# Editing a nanobody against ClpS

The target is the ATP-dependent Clp protease adapter protein ClpS from Actinomycetota.

Target sequence: MRKVPMLEEQVETIPAASEFASQIWATVVWNDPINLMDYVQAVFQRHFGFSQARAHELMLQVHLTGRALVSKGPKERMEADVLAMHGYGLRSTLEPVTEVGE

Starting nanobody, numbered sequentially along the chain: QVQLVESGGGLVQAGGTLKLSCAASGSISGIYIMAWYRQAPGKQRELVASISISGFTNYADSVKGRFTISKDNAENTLYLRMNSLKPEDTAVYYCKATKGRRLSSDSYWGQGTQVTVSS

Modelled complex:
């Protein structure tokens, strides 16, 4: 009789309590083969209110390193930012930030 | 293919001036952005300044007002004039050219030129 590993595979892991309680989150934008540099820069200016210079720097960071952290804050606000990036046609994910405060 | 050759690096005292050059050759049609990056020991490579084909320039906050990027289209040469140099500006400086306007466009890099600012 075969063990049924599906139950363990179906279990969603619950984040550790300390991670949940103290965690700052980031909105990450990823490089992609479709979007233009000027478009990505314009999205960063429009949505996040960045200066032209800061938006350009972040856009080039996405280009150069494959990704950039474009926003940090509470999880729910970062989830909203990820959804907004998807609405603009950008690749975006949510991730925890391990550095707390200064 | 695009070839980039930097020159003009060296040792300078704090408060001094250097001018970096980057000569571009090869298949240079379609270069959309040229930029200077730098990398200090133990740090990530960072954008210093960029200039687009339309002449639009951007600067990192740490160099704004001290550094000037420019391009000579007839000579296909990118420049970085660095004034009021600080020890914190010590790094290898790299020229970069981006061919095309897409986020994933091909990039070409020079070999880098060392800038050392003594206190």
């Amino acid at each position: 009789m075969r063990k049924v590993p599906m139950l363990e595979e179906q279990v969603e892991t619950i984040p550790a309590a300390s991670e949940f309680a103290s965690q700052i989150w980031a909105t990450v934008v990823w490089n992609d083969p479709i979007n233009l540099m000027d478009y990505v820069q314009a999205v960063f200016q429009r949505h996040f209110g960045f200066s032209q210079a800061r938006a350009h720097e972040l856009m080039l960071q996405v280009h150069l390193t494959g990704r950039a952290l474009v926003s940090k804050g509470p999880k729910e606000r970062m989830e909203a930012d990820v959804l907004a990036m998807h609405g603009y046609g950008l690749r975006s994910t949510l991730e925890p930030v391990t550095e707390v405060g200064e | 293919q695009v070839q980039l050759v930097e020159s003009g690096g060296g040792l300078v005292q704090a408060g001094g001036t250097l001018k970096l050059s980057c000569a571009a050759s090869g298949s240079i049609s379609g270069i959309y952005i040229m930029a200077w990056y730098r990398q200090a020991p133990g740090k990530q490579r960072e954008l210093v300044a960029s200039i687009s084909i339309s002449g639009f320039t951007n600067y990192a906050d740490s160099v704004k007002g001290r550094f000037t990027i420019s391009k000579d289209n007839a000579e296909n040469t990118l420049y970085l004039r660095m004034n009021s140099l600080k020890p914190e500006d010590t790094a290898v400086y790299y020229c970069k050219a981006t061919k095309g306007r897409r986020l994933s466009s091909d990039s070409y890099w020079g070999q880098g030129t060392q800038v050392t600012v003594s206190s």

All structures and outcomes here are computed: a predicted interface score, rather than an experiment, decides each comparison.

## Step 1: S50R/L103P

S50R/L103P is predicted to bind far worse than the starting design, our first template. In the template, Ser50 in CDR2 hydrogen-bonds to target His56. Leu103 in CDR3 nestles against target Asn31, Val40, Met59 and Val62, while its backbone hydrogen-bonds to the target's Asn35 backbone and His63. The variant cannot be placed reliably, and the two edits cannot yet be separated.

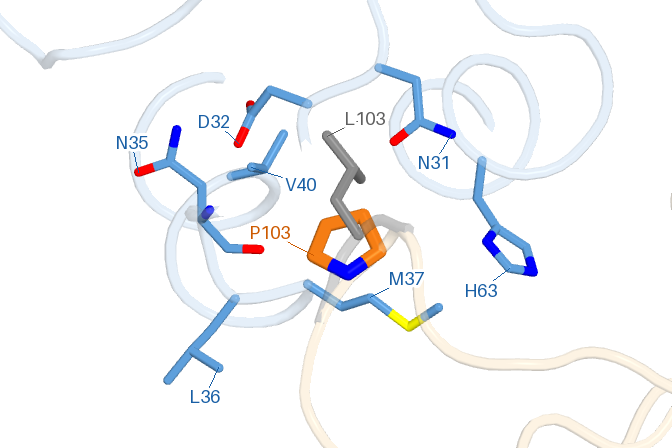
L103P overlaid on the template's pose near target Asn31, Asn35, Val40 and His63, with the old side chain gray, the new one orange and target residues blue. Each close-up shows one of several predicted models, with close polar atoms joined by dashes; the text follows the consensus of the predictions, so the two can differ.

## Step 2: L103P

Alone, L103P is again far inferior by the score, and its pose is uncertain. Proline lacks leucine's reach and has no backbone NH, so it probably compromises both the hydrophobic fit and the backbone pairing. This edit could account for step 1 by itself.

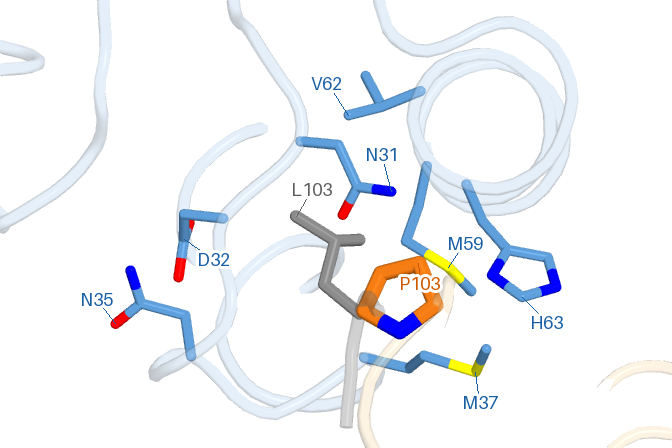
L103P overlaid on the template's pose near target Asn35, Met59, Val62 and His63.

## Step 3: S105R/S107P

The CDR3 pair S105R/S107P underperforms in silico by a wide margin. Ser105 grazes target His63 and Ser107 hydrogen-bonds to it, whereas neither replacement keeps a stable contact. Binder Tyr32 and Phe56 also lose target Asp38 and Gln52, and contacts around target Leu64 rearrange. Removing a hydroxyl and constraining the loop may contribute, but neither edit is isolated.

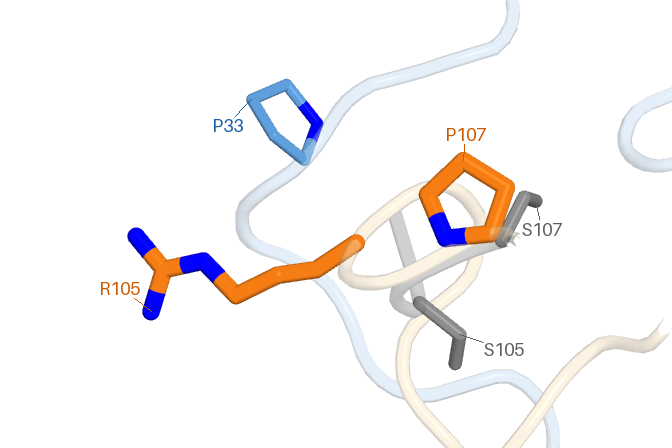
S105R/S107P near target Pro33, with the template overlaid on the new pose.

## Step 4: T98V/L103P

T98V/L103P is predicted to impair binding severely. Thr98 in CDR3 rests against target Met37, and valine keeps its shape without the hydroxyl. No reliable pose emerges, as with Pro103 alone, so we learn little about valine.

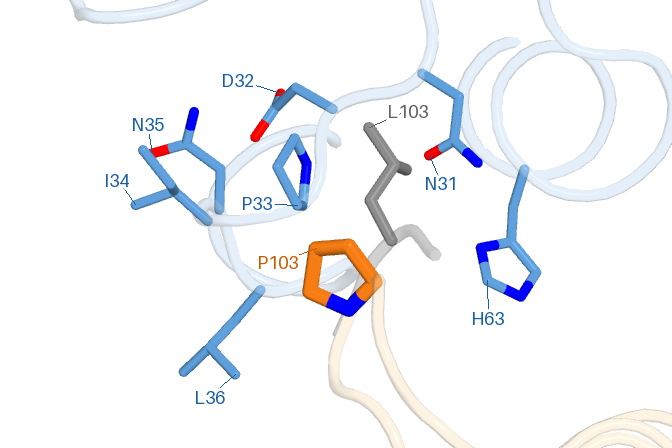
L103P near target Asn31, Ile34, Asn35 and His63.

## Step 5: Y32R/S105Y

With Y32R/S105Y, predicted binding is much worse. Tyr32 in CDR1 lies against target Met37 and hydrogen-bonds to target Asp38. Arginine could pair with that acid but gives up the ring, while Tyr105 adds bulk where serine skims target His63. The variant's placement is too uncertain to show which matters.

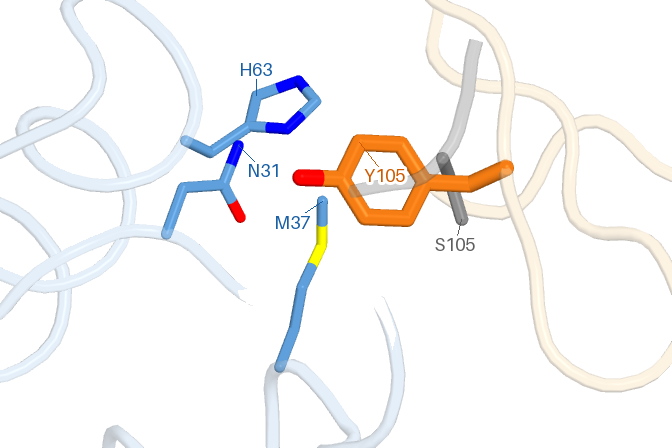
S105Y overlaid on the template's pose near target Asn31, Met37 and His63.

## Step 6: N58R

N58R, in CDR2, is inferior by the score. Asn58 leans on target His56, whereas arginine forms a salt bridge with target Glu57. Binder Leu47 gains contacts with target Leu64 and Thr65, but binder Tyr32, Phe56 and Lys96 lose their links to target Asp38, Gln52 and His63, respectively. The new charge pair apparently does not repay those losses.

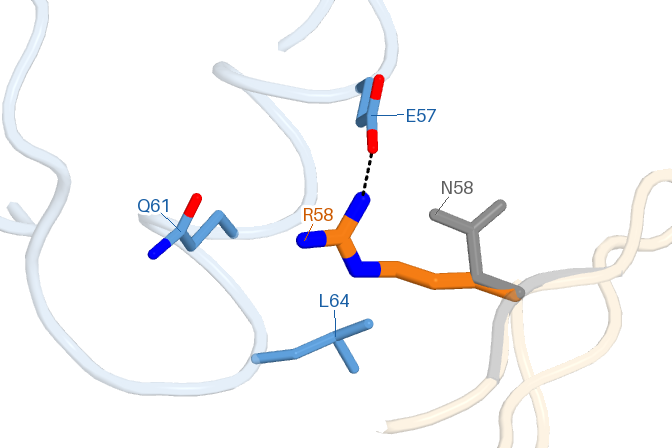
N58R near target Glu57, Gln61 and Leu64, with the template overlaid on the new pose.

## Step 7: L103S/S104F

L103S/S104F is predicted to bind far worse. Serine at 103 withdraws the hydrophobic side chain from target Val40, Met59 and Val62. Phenylalanine adds a large ring at 104, whose backbone hydrogen-bonds to target Asn31 in the template. Either CDR3 edit could be responsible, and no dependable pose distinguishes them.

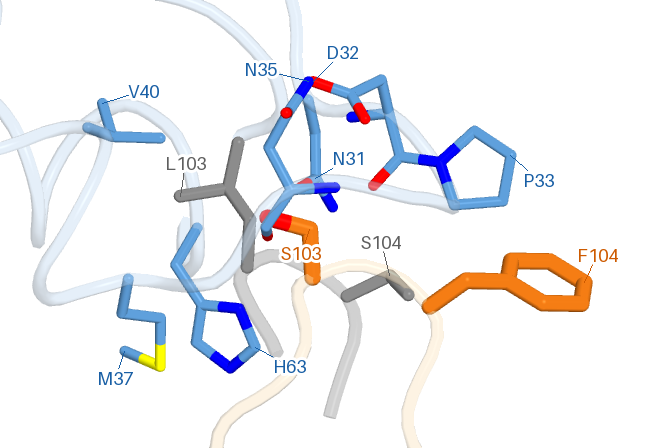
L103S/S104F near target Asn31, Asn35, Val40 and His63.

## Step 8: R101S/L103F

By the score, R101S/L103F is greatly inferior. Arg101 in CDR3 pairs with target Met37 through their backbones, which serine could in principle preserve. Phe103 remains hydrophobic but is larger and flatter than leucine. The binder's position is again unresolved, leaving the cause open.

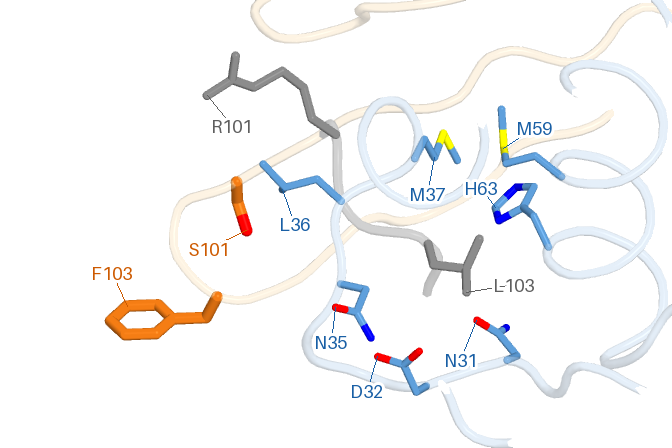
R101S/L103F overlaid on the template's pose near target Asn35, Met37, Met59 and His63.

## Step 9: S105N

S105N underperforms in silico. Serine's faint contact with target His63 disappears, and asparagine finds no lasting partner. Binder Ser104 gains a backbone hydrogen bond to target Asp32, and binder Tyr37 trades packing against target Leu64 for a bond to its backbone. Binder Tyr32 and Phe56 lose target Asp38 and Gln52. The effect may therefore be indirect, through how the binder sits.

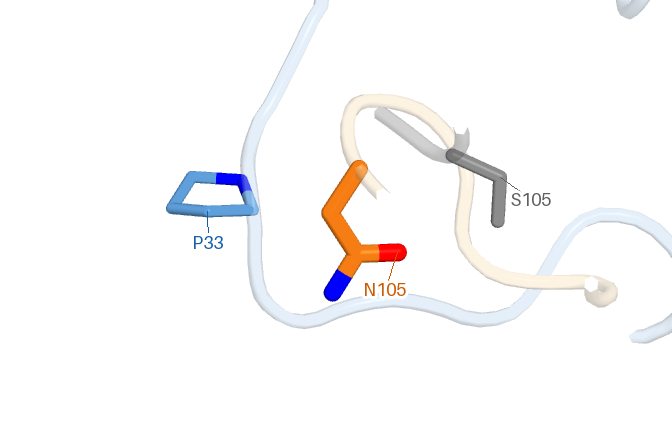
S105N near target Pro33.

## Step 10: S52T/N58Y

S52T/N58Y is predicted to improve binding and becomes the template. In CDR2, Ser52 has no consistent partner, while Thr52 just reaches target His56. Tyr58 keeps asparagine's contact with His56 and adds target Ala53. A ring plausibly covers this helix surface better than asparagine does, without drawing the contact away to Glu57 as arginine does. The two edits share the credit.

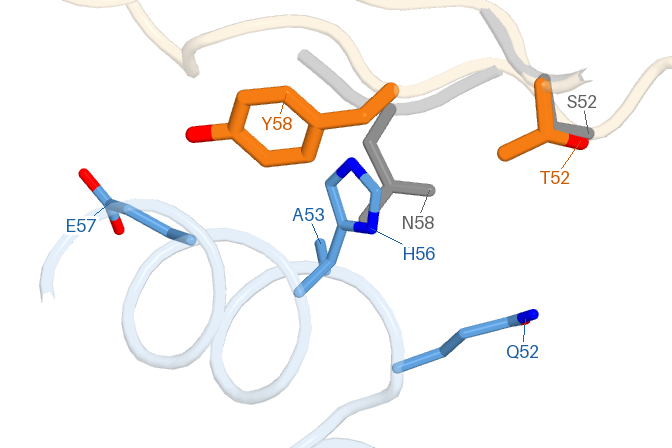
S52T/N58Y near target Gln52, Ala53, His56 and Glu57.

## Step 11: I33V/S104N

I33V/S104N outperforms the template in silico, and both edits are carried forward. In CDR1, Ile33 brushes target Met37, His56, Met59 and Leu60, while the smaller valine brushes target Leu60, His63 and Leu64. Ser104 bonds to target Asn31 through its backbone, whereas Asn104 both hydrogen-bonds to it and lies against it, a reasonable match between two amides.

Binder Tyr32 switches its hydrogen bond from target Asp38 to His56, which binder Ser50 releases. The Asp38 bond thus seems dispensable. Neither edit is tested alone.

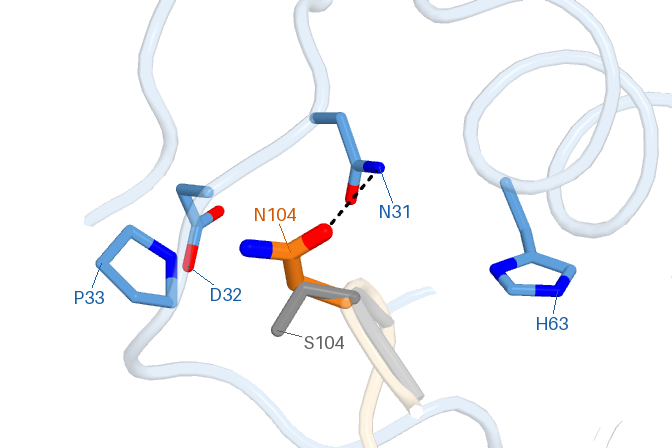
S104N near target Asn31, Asp32, Pro33 and His63.

## Step 12: S50G/S105K

S50G/S105K is predicted to bind worse. Position 50 now only skims target Leu64, whether serine or glycine, and Lys105 exchanges a slight contact with target His63 for one with Pro33. Binder Val33, Thr52 and Tyr58 even gain packing, so the contacts do not explain the decline.

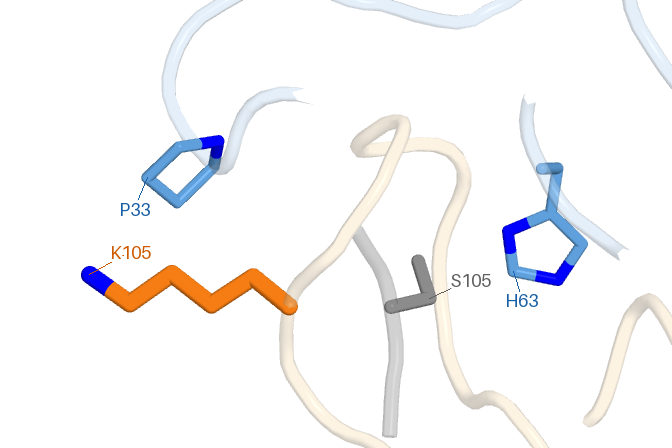
S105K near target Pro33 and His63.

## Step 13: R102K/L103F

R102K/L103F falls far behind the template, proving inferior by the score. In CDR3, both Arg102 and Lys102 make only glancing contacts around target Asn35, Leu36 and Met37. Phe103 retains leucine's partners and backbone bonds, and adds packing against target His63. Nothing here obviously explains so large a drop.

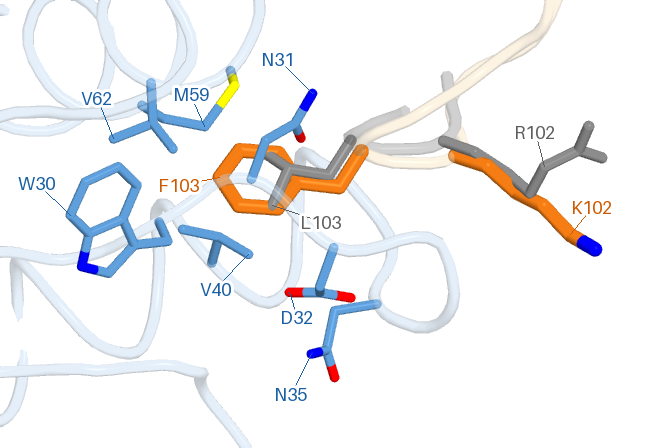
R102K/L103F near target Trp30, Asn35, Val40, Met59 and Val62.

## Step 14: L103F

On its own, L103F is predicted to impair binding greatly, so it could account for steps 8 and 13. The ring keeps leucine's contacts and adds target Asp32 and His63, while binder Asn104 gains target Pro33. More contacts need not mean a better fit. Taken with the proline and serine variants, this suggests a pocket suited to leucine's size and branched shape.

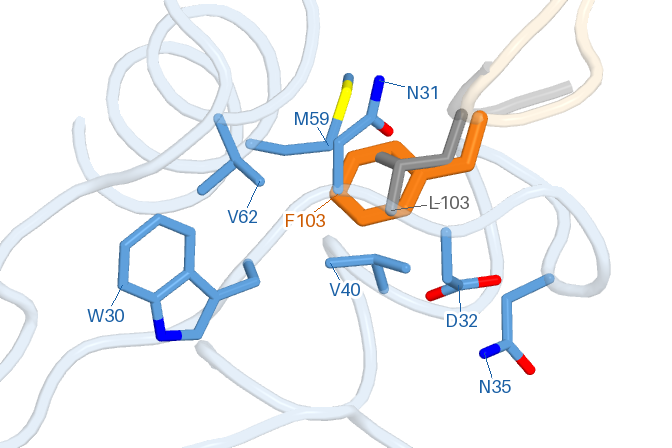
L103F near target Asn31, Asp32, Val40, Met59 and Val62.

## Step 15: K96V

K96V, at the base of CDR3, is superior by the score and joins the template. Lys96 by now only grazes target His63 and Leu64, while valine sits firmly against Leu64. Binder Tyr37 resumes packing there too, binder Leu47 shifts to target Glu57, and binder Tyr32 returns from target His56 to Asp38. A compact nonpolar group likely suits the exposed leucine better than a long, charged one.

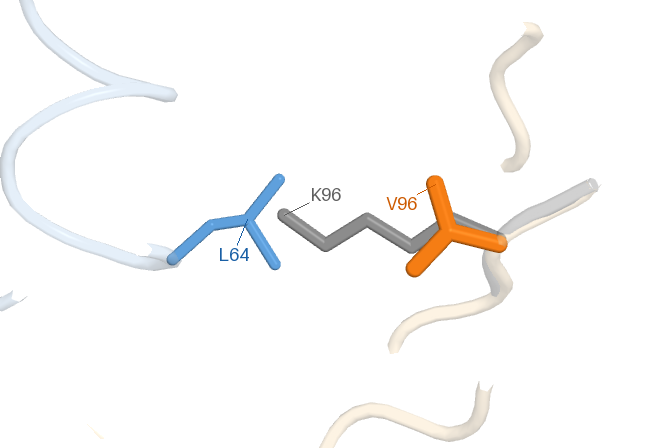
K96V near target Leu64, with the template overlaid on the new pose.

## Step 16: F56I

F56I leaves predicted binding about the same, and the template stays. Phe56 in CDR2 has only a marginal contact with target Gln52, and isoleucine makes no persistent one. Binder Tyr58 trades target Ala53 for Gln41, and binder Ser50 settles against target His56. Position 56 appears peripheral.

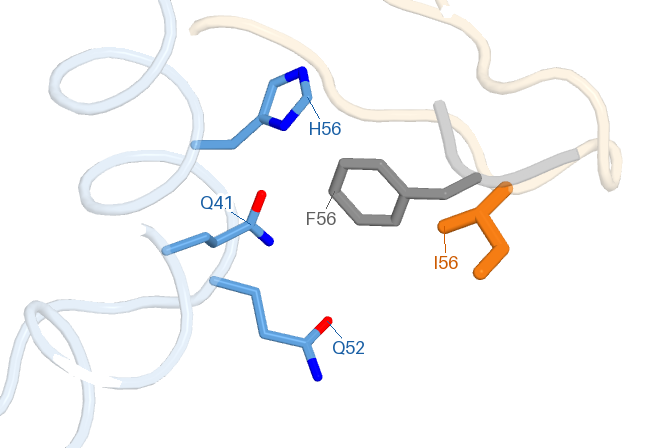
F56I near target Gln41, Gln52 and His56.

## The resulting design

The best design comes from step 15 and carries I33V/S52T/N58Y/K96V/S104N. It is predicted to bind far better than the start, with a confidently modelled interface.

Final sequence: QVQLVESGGGLVQAGGTLKLSCAASGSISGIYVMAWYRQAPGKQRELVASITISGFTYYADSVKGRFTISKDNAENTLYLRMNSLKPEDTAVYYCVATKGRRLNSDSYWGQGTQVTVSS

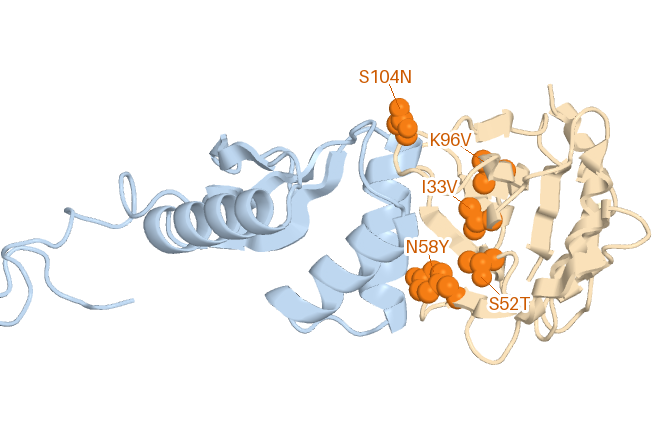
The final complex, with the target pale blue, the binder pale orange and side chains that differ from the start as orange spheres.

## What ClpS wants from a binder

The predictions favor leucine at binder position 103, set against target Val40, Met59 and Val62. Around it, the backbones of binder residues 101, 103 and 104 hydrogen-bond to target Met37, Asn35 and Asn31, respectively. Asparagine suits position 104, though its gain is shared with Val33.

They also favor nonpolar cover for target Leu64, supplied by binder Val96 and framework Tyr37 and Trp109. Target Met37 is covered by binder Tyr32, Val33 and Thr98. Along the target helix bearing Ala53, His56, Glu57 and Leu60, the preferred design uses Tyr58 (introduced with Thr52), a small hydrogen-bonding Ser50 and hydrophobic Leu47. Binder position 56 tolerates isoleucine.

The predictions argue against proline or phenylalanine at binder position 103, and against arginine at 58 despite its salt bridge. Serine is the safest choice at 105: every variant with a larger residue there underperforms, although only asparagine is tested alone.